Designing a nanobody against a STAS/SEC14 domain-containing protein

The surface we are looking at is the side of a helix, the loop that follows it and the neighbouring strands, where exposed aromatic rings lie among charged side chains. It belongs to a STAS/SEC14 domain-containing protein from Myxococcota, and our binder is a nanobody. All structures and changes in binding here are computational predictions, unconfirmed by measurement.

The target, possibly one domain of the protein: MVTVENREGRLIEVRQTGRVTVEELQASFPVFQRILSSKRERFVMATDWRGMRVLDSKTSEFLLGIMRDKNDRIERQVLVMDPSAVMGLQVHRLFKDAGGESRAVFESPDQARAWLDGVLTPLEMGSLRRFLTAGMAA

The starting nanobody: EVQLQASGGGLVQPGGSLRLSCAASGITFSTYITSWYRQAPGKQREVVATISTSGNTYYQDSVEGRFTISRDMAKNTVYLQMNSLKPEDTAVYFCNAIEAIRGLREYWGQGTQVTVSS

Predicted structure:
Amino acid sequence: MVTVENREGRLIEVRQTGRVTVEELQASFPVFQRILSSKRERFVMATDWRGMRVLDSKTSEFLLGIMRDKNDRIERQVLVMDPSAVMGLQVHRLFKDAGGESRAVFESPDQARAWLDGVLTPLEMGSLRRFLTAGMAA
Amino acid sequence: EVQLQASGGGLVQPGGSLRLSCAASGITFSTYITSWYRQAPGKQREVVATISTSGNTYYQDSVEGRFTISRDMAKNTVYLQMNSLKPEDTAVYFCNAIEAIRGLREYWGQGTQVTVSS
């Protein structure tokens, strides 16, 4: 499952769960591109991978291509994941290979919020809090 | 060379207080998100308190109201005031700093032991 939403200002909220496929990334890409085209400013991206399985190499390479292509449009990205050594290694490799220097990964939603509170408006921070809390609901 | 020097641990009775300090050299905390982590024997390391570059604070539910994270920018030091300590707070405590611009530039202090026992 992949969802992409822009609820407040420059904040893009991406949730990915289960076995994410190239087909799902391809299906979500037009929404992502429309959001990026809606403003001149760069966006801040919050990505929630809690409940996502490790990507296979084909899907990981496809995602990397998107990340490289859109580096100029993203001011900062935070990623939140479940505690997992394997997923942590995958994310760190993706972030290193994508280039850019404004990405961070956390297992703590509080650290993710703390990392973004210097760059988001209060309304965007409120949306981020709700987004990260919704990922914990079950 | 970046160094984070954590100190202030010790043995304390339940209900007691300790203040942990993390002094930095090689970086200035003003551009870093700083956190205190703890690790009890046989458990995963967990974050208990975080202070952002804007000075906003975030706490794990189990410590909120009892622990306070703060900074002294003149001393380039981050503190963790721990009040109403419980046996379950027994752990090695670590300070951590993550650069606000380069999120993967991360530094760790050595641990300081906190033991809460009657």
């Amino acid at each position: 499952m992949v969802t992409v939403e822009n609820r407040e200002g420059r904040l893009i909220e991406v949730r990915q769960t289960g076995r994410v496929t190239v087909e799902e990334l391809q299906a979500s890409f037009p929404v992502f591109q429309r959001i990026l085209s809606s403003k001149r400013e760069r966006f801040v991206m919050a990505t929630d991978w809690r409940g996502m399985r490790v990507l296979d190499s084909k899907t990981s390479e496809f995602l990397l291509g998107i990340m490289r292509d859109k580096n100029d449009r993203i001011e900062r990205q935070v990623l939140v994941m479940d505690p997992s050594a394997v997923m942590g290694l995958q994310v760190h490799r993706l972030f290193k290979d994508a280039g850019g220097e404004s990405r961070a990964v956390f297992e703590s939603p509080d650290q993710a919020r703390a990392w973004l509170d210097g760059v988001l408006t209060p309304l965007e921070m409120g949306s981020l809090r709700r987004f990260l809390t919704a990922g914990m609901a079950a | 060379e970046v160094q984070l020097q954590a100190s202030g641990g010790g043995l304390v009775q339940p209900g007691g207080s300790l203040r942990l300090s993390c002094a930095a050299s090689g970086i200035t905390f003003s551009t870093y998100i700083t956190s205190w982590y703890r690790q009890a024997p046989g458990k995963q390391r967990e974050v208990v308190a975080t202070i952002s570059t804007s000075g906003n604070t975030y706490y794990q539910d189990s410590v909120e109201g009892r622990f306070t994270i703060s900074r002294d920018m003149a001393k380039n030091t981050v503190y963790l005031q721990m009040n109403s300590l419980k046996p379950e707070d027994t752990a090695v405590y670590f300070c951590n700093a993550i650069e606000a611009i380069r999120g993967l530039r991360e530094y760790w202090g050595q641990g300081t032991q906190v033991t809460v026992s009657s």

Numbering is sequential along each chain, with no antibody scheme. The nanobody's CDR1, CDR2 and framework cover the target's helix from Asp110 to Trp115 and reach Asp117 just beyond it, while CDR3 lies along the strands, near target Arg76 and Phe106. Substitutions are always in the binder, and each design is compared with the baseline, the best design so far.

1. T50K/Y58F, both in CDR2, ranks far worse. In the baseline, binder Thr50 just grazes target Gln111 and Ala114, while binder Tyr58 lies across the helix and hydrogen-bonds to target Asp117. Lysine adds length and charge, and phenylalanine lacks the hydroxyl for that bond. No reliable complex emerges, so either could be responsible.

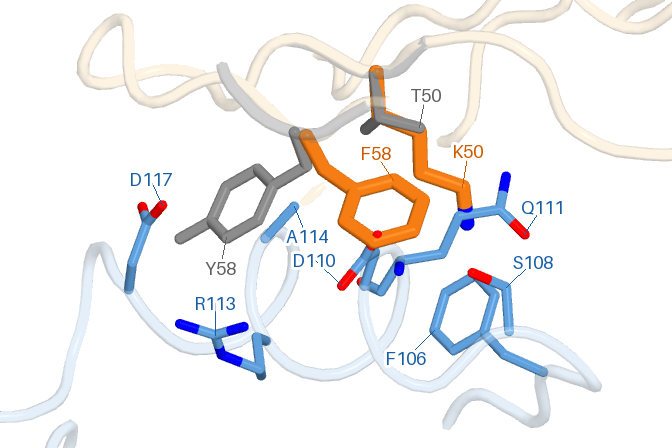
T50K/Y58F overlaid on the baseline pose near target Gln111, Ala114 and Asp117, with old side chains gray, new ones orange and target residues blue. Here and below, any dashes link polar atoms that lie close in one sampled model; some don't hold up in repeat predictions, and the text doesn't count them.

2. With R102L in CDR3, predicted affinity decreases. Binder Arg102 rests against target Glu101 and forms a salt bridge with it. Leucine cannot pair with an acid and only brushes target Arg103 and Trp115. Binder Ser54 also loses its hydrogen bond to target Asp117, but the missing salt bridge is the most direct explanation.

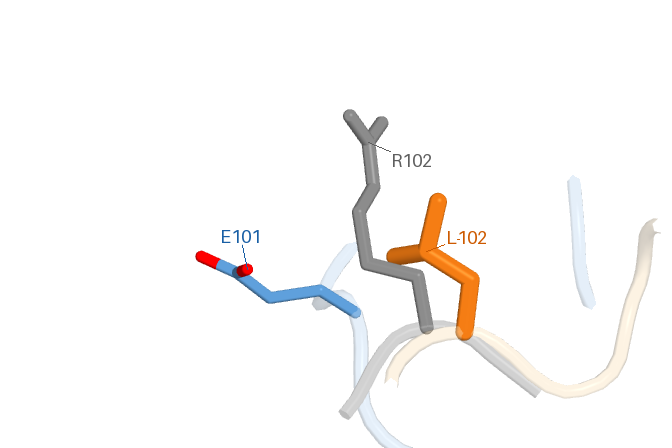
R102L beside target Glu101.

3. T50K/S52R is expected to hurt badly. Binder Ser52 sits against target Ala114 and hydrogen-bonds to Asp117. Arginine could in principle pair with that aspartate, but two long, positive side chains may not fit so close to the helix. The model finds no convincing placement for this nanobody.

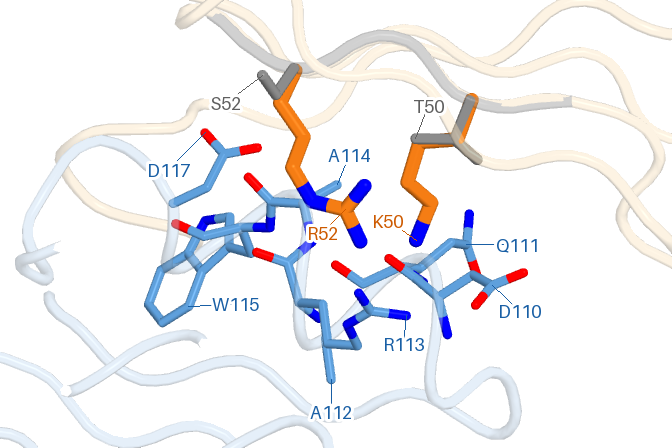
T50K/S52R overlaid on the baseline pose near target Gln111, Ala114 and Asp117.

4. For S52F/Y58T, predicted affinity falls steeply. A large ring replaces the serine that bonds to target Asp117, and a short side chain replaces the tyrosine covering target Asp110, Arg113 and Ala114. Crowding at one position and a gap at the other are plausible, though the pose is too uncertain to show either.

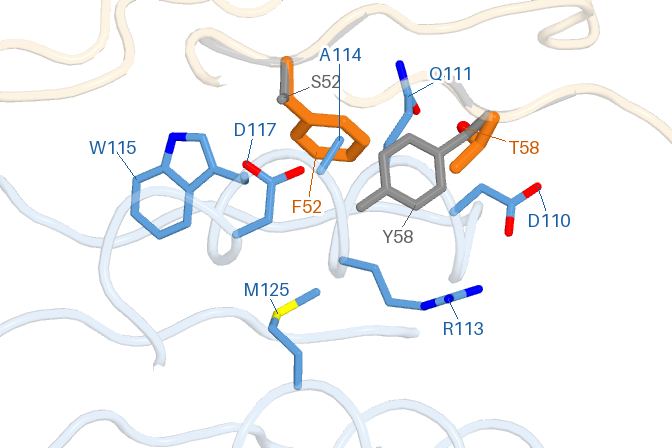
S52F/Y58T overlaid on the baseline pose near target Arg113, Ala114 and Asp117.

5. T50P/S52A/R102K ranks far below the baseline. Proline constrains the CDR2 backbone, alanine removes the hydroxyl facing target Asp117, and lysine keeps the charge opposite target Glu101 but changes its geometry. Without a dependable model of the complex, we cannot separate these effects.

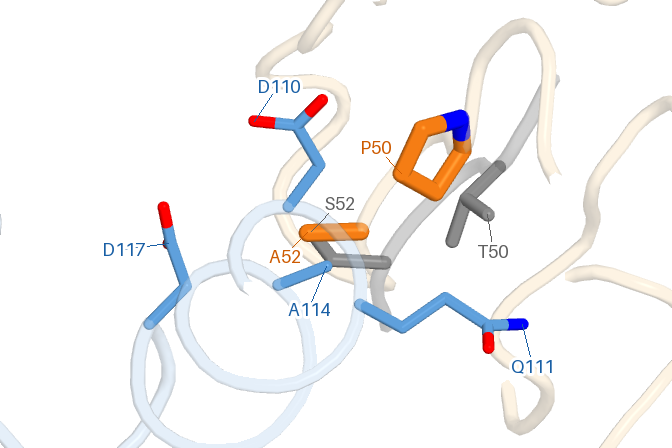
T50P and S52A near target Gln111, Ala114 and Asp117.

6. S52Y/G103F is expected to hurt considerably. Binder Gly103 lies lightly against target Glu101, Arg103, Ala104 and Trp115. Both substitutions put a ring where there was little or no side chain, so lack of room is a reasonable guess, although the binding mode is unresolved.

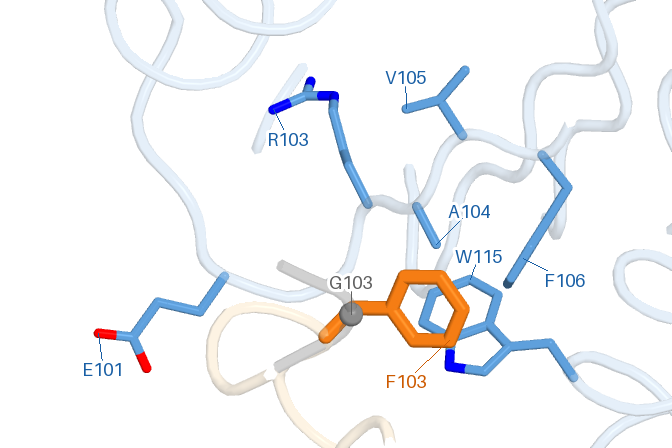
G103F overlaid on the baseline pose near target Arg103, Ala104, Phe106 and Trp115.

7. Predicted affinity drops sharply with Y58K/I101S/R102K. Binder Ile101 has only glancing contacts, including one with target Arg76, whereas Tyr58 and Arg102 are well engaged. Exchanging the tyrosine ring for a positive charge near target Arg113 looks unfavorable, but there is no trustworthy pose in which to check.

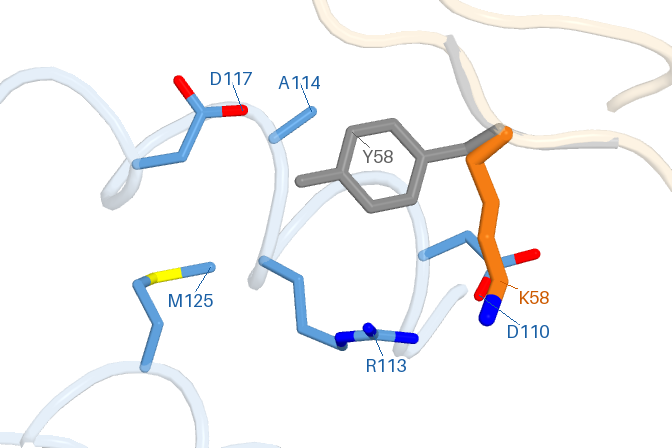
Y58K overlaid on the baseline pose near target Asp110, Arg113 and Asp117.

8. I33L/Y58H/G103L ranks much worse. In CDR1, binder Ile33 nestles against target Ala114 and Trp115. Leucine branches differently there, histidine offers the helix a smaller ring, and position 103 gains bulk beside the target's strand. The nanobody cannot be placed with confidence, and the cause stays open.

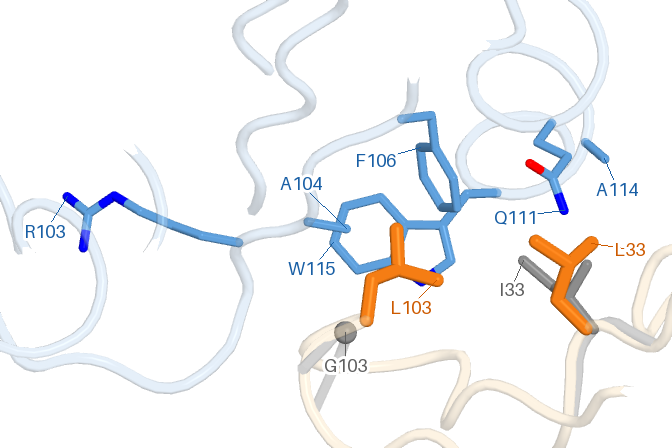
I33L and G103L overlaid on the baseline pose near target Phe106, Ala114 and Trp115.

9. T53A/S54R/I101R ranks better and becomes the baseline. Binder position 53 has no steady contact before or after. Arg54 trades the serine's hydrogen bond to target Asp117 for contact with both Asp117 and Gly118, bringing positive charge to an acidic spot. Arg101, however, sits near target Arg76, a like charge. Elsewhere, binder Val47 gains contact with target Ser108 and Ser52 with Asp117, while Tyr58 loses its hydrogen bond. Arg54 is a plausible contributor, but it is not tested alone.

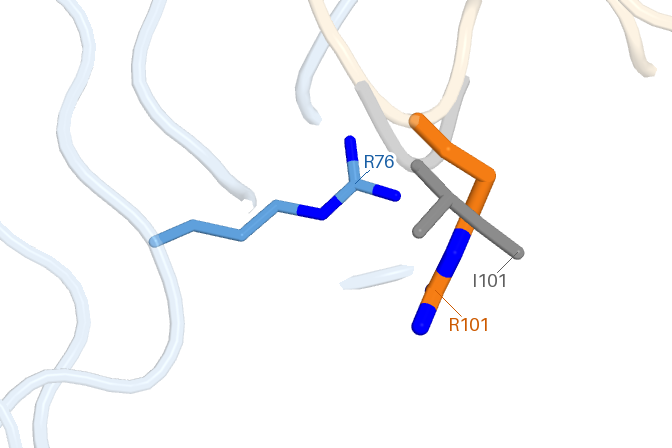
I101R beside target Arg76.

10. E99G leaves predicted affinity about the same, so it is not kept. This CDR3 residue hydrogen-bonds to target Trp115 through its backbone, and glycine does so too. The glutamate side chain apparently adds little.

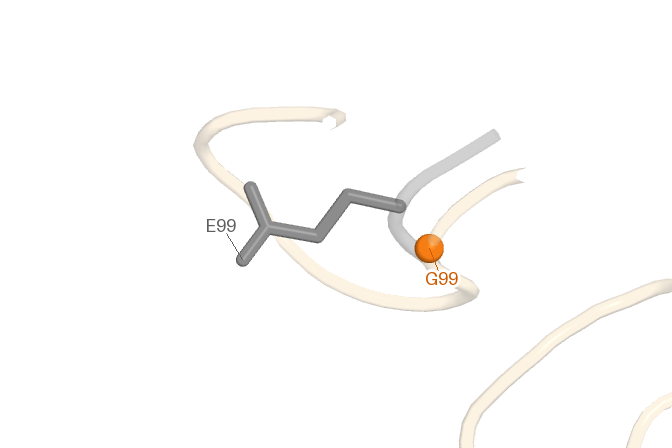
E99G, with no target residue close enough to be drawn.

11. T50V/S52H/Y58H is expected to hurt severely. Valine removes a hydroxyl near target Gln111, one histidine adds bulk against Ala114 and Asp117, and the other shrinks the ring covering the helix. The predicted docking becomes unreliable, as in every earlier design that changes binder Ser52, though always alongside other substitutions.

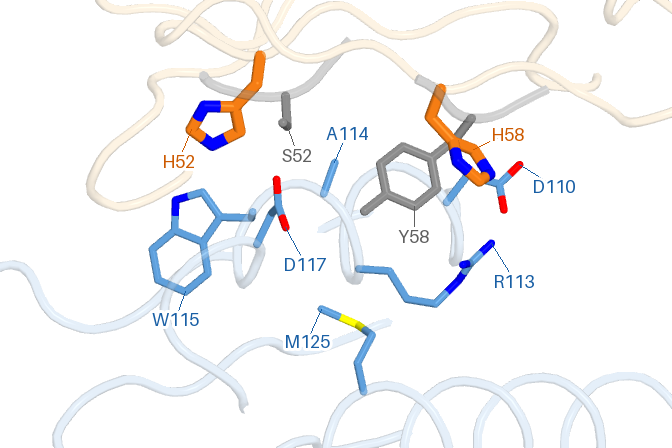
S52H and Y58H near target Asp110, Arg113, Ala114 and Asp117.

12. Y59S/R101N ranks about level with the baseline, which stays. Binder position 59 only skims target Asp110 with either side chain. Asn101 replaces the like-charge pairing with a hydrogen bond to target Arg76, and binder Thr50 settles against target Gln111. These contacts look favorable, yet they bring no clear gain.

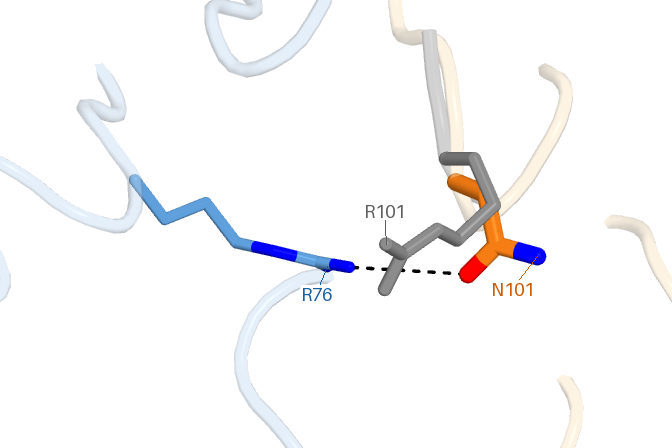
R101N beside target Arg76.

13. With T50K alone, predicted affinity decreases sharply, and no credible pose remains. Threonine's light contact with target Gln111 and Ala114 might suggest spare room, but the space is probably too confined for a long, charged side chain. This substitution could by itself account for designs 1 and 3, although their baseline was different.

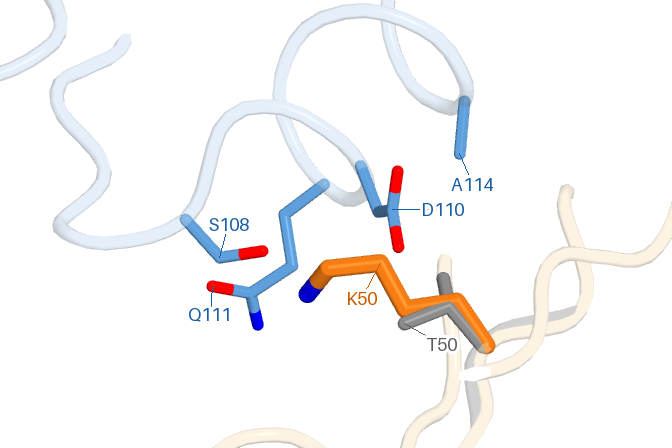
T50K overlaid on the baseline pose near target Ser108, Asp110, Gln111 and Ala114.

14. R101K makes no appreciable difference to the ranking and is set aside. Lysine only brushes target Arg76 and its surroundings, and binder Thr50 again meets target Gln111. Together with design 12, this suggests that binder position 101 is tolerant and that its like charge costs little.

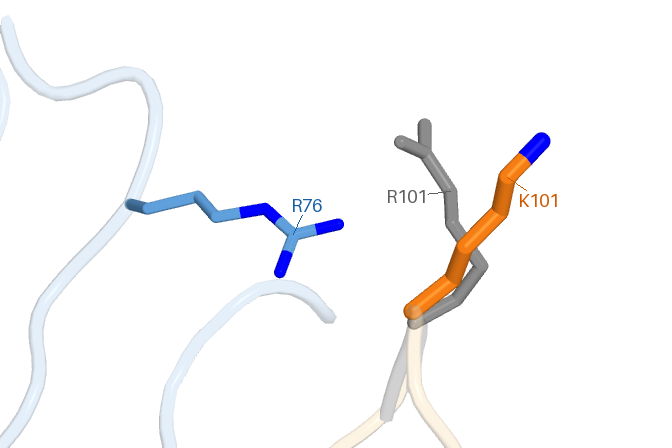
R101K beside target Arg76.

15. I33V/E99D is expected to help, and both substitutions are carried forward. Each shortens a side chain by one carbon. Binder Val33 still contacts target Ala114 and Trp115, and Asp99 keeps the backbone bond to Trp115. Binder Ser35 and Thr50 now press against target Gln111, and framework Gln44 reaches target Pro83. The nanobody may be seated more closely, but we cannot credit either substitution alone.

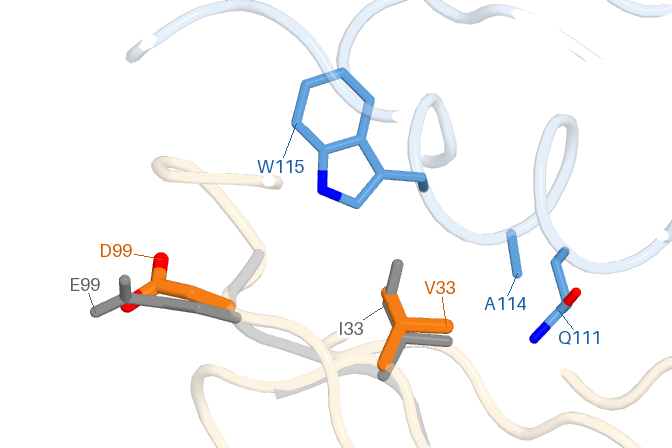
I33V/E99D near target Gln111, Ala114 and Trp115.

16. Predicted affinity increases with I98V, giving us a new baseline. This CDR3 residue rests on target Phe106 both before and after, so the contacts do not explain the gain. Valine keeps the branched, hydrophobic character that suits an aromatic ring, and its smaller size may simply fit more comfortably.

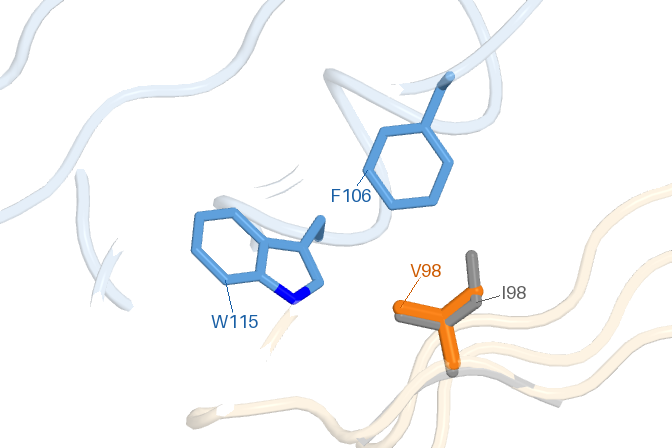
I98V near target Phe106 and Trp115.

17. S35N/Y58K ranks far worse. Binder Asn35 preserves the hydrogen bond to target Gln111. Lys58 still touches target Asp110 and Arg113, but loses Ala114 and places its charge near the positive Arg113. Binder Arg45 also loses its salt bridge to target Glu107, and Val47 leaves target Ser108. Repulsion and poorer coverage of the helix are likely factors, though the larger asparagine could contribute.

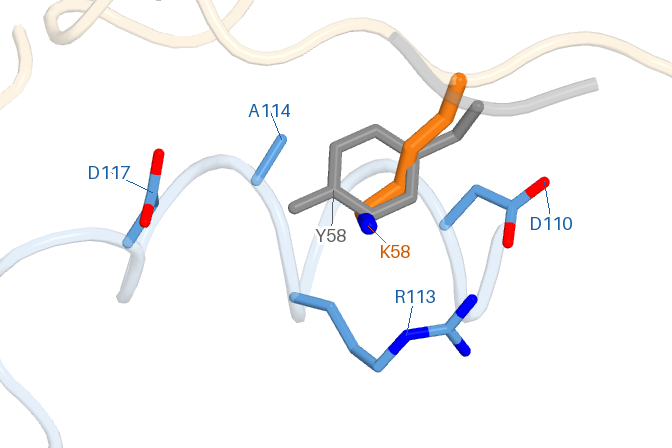
Y58K near target Asp110, Arg113, Ala114 and Asp117.

18. V98L/D99S/L104R is expected to hurt substantially. Binder Leu98 touches target Trp115 as well as Phe106, and Ser99 keeps its backbone bond. Arg104 bonds to the backbone of target Val105 but gives up leucine's contact with Phe95 and Lys96. Binder residues 103 and 104 both lose their backbone bonds to target Arg103, and the Arg45 salt bridge goes too. New bonds from binder Gly103 to target Glu101 and from Tyr58 to target Asp117 do not appear to compensate. CDR3 seems to have shifted along the strand, though no single substitution can be blamed.

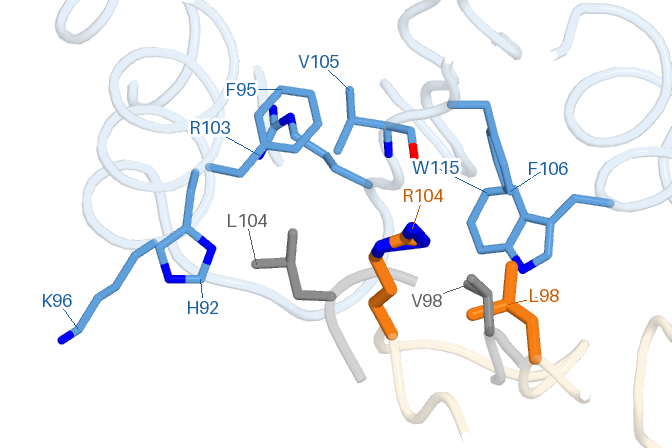
V98L and L104R near target Phe95, Lys96, Arg103, Val105 and Phe106.

The best design overall is design 16, carrying I33V/T53A/S54R/I98V/E99D/I101R. It ranks far better than the starting nanobody, and its interface is predicted with confidence.

Its sequence: EVQLQASGGGLVQPGGSLRLSCAASGITFSTYVTSWYRQAPGKQREVVATISARGNTYYQDSVEGRFTISRDMAKNTVYLQMNSLKPEDTAVYFCNAVDARRGLREYWGQGTQVTVSS

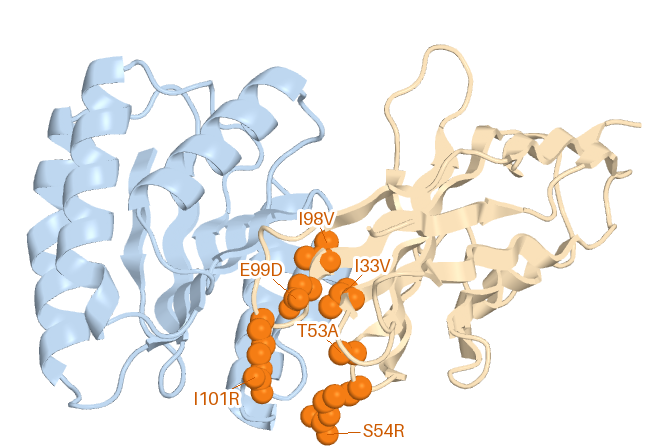
The final complex, with the target pale blue, the binder pale orange and side chains that differ from the start shown as orange spheres.

So what does this target want? Along its helix, the predictions favor compact side chains: binder Val33 against target Ala114 and Trp115, and Ser35 and Thr50 at target Gln111, where Tyr37 adds a hydrogen bond. Binder Tyr58 supplies a broad ring across the helix, and every design replacing it ranks far worse, though none changes it alone. Target Asp117 is best served in these models by hydrogen-bond donors at binder positions 52 and 56, with Arg54 alongside.

Toward the strands, the predictions favor a small hydrophobic residue, binder Val98, on target Phe106, and leucine at binder position 104 against target Phe95 and Lys96. They also favor keeping the CDR3 backbone bonds to target Arg103, and the salt bridges from binder Arg102 to target Glu101 and from Arg45 to target Glu107. Binder positions 99 and 101 appear more forgiving. The models argue against lysine at binder position 50 and against losing the charge at 102, and, less certainly, against bulk at 52 or 103 and positive charge at 58 or 104.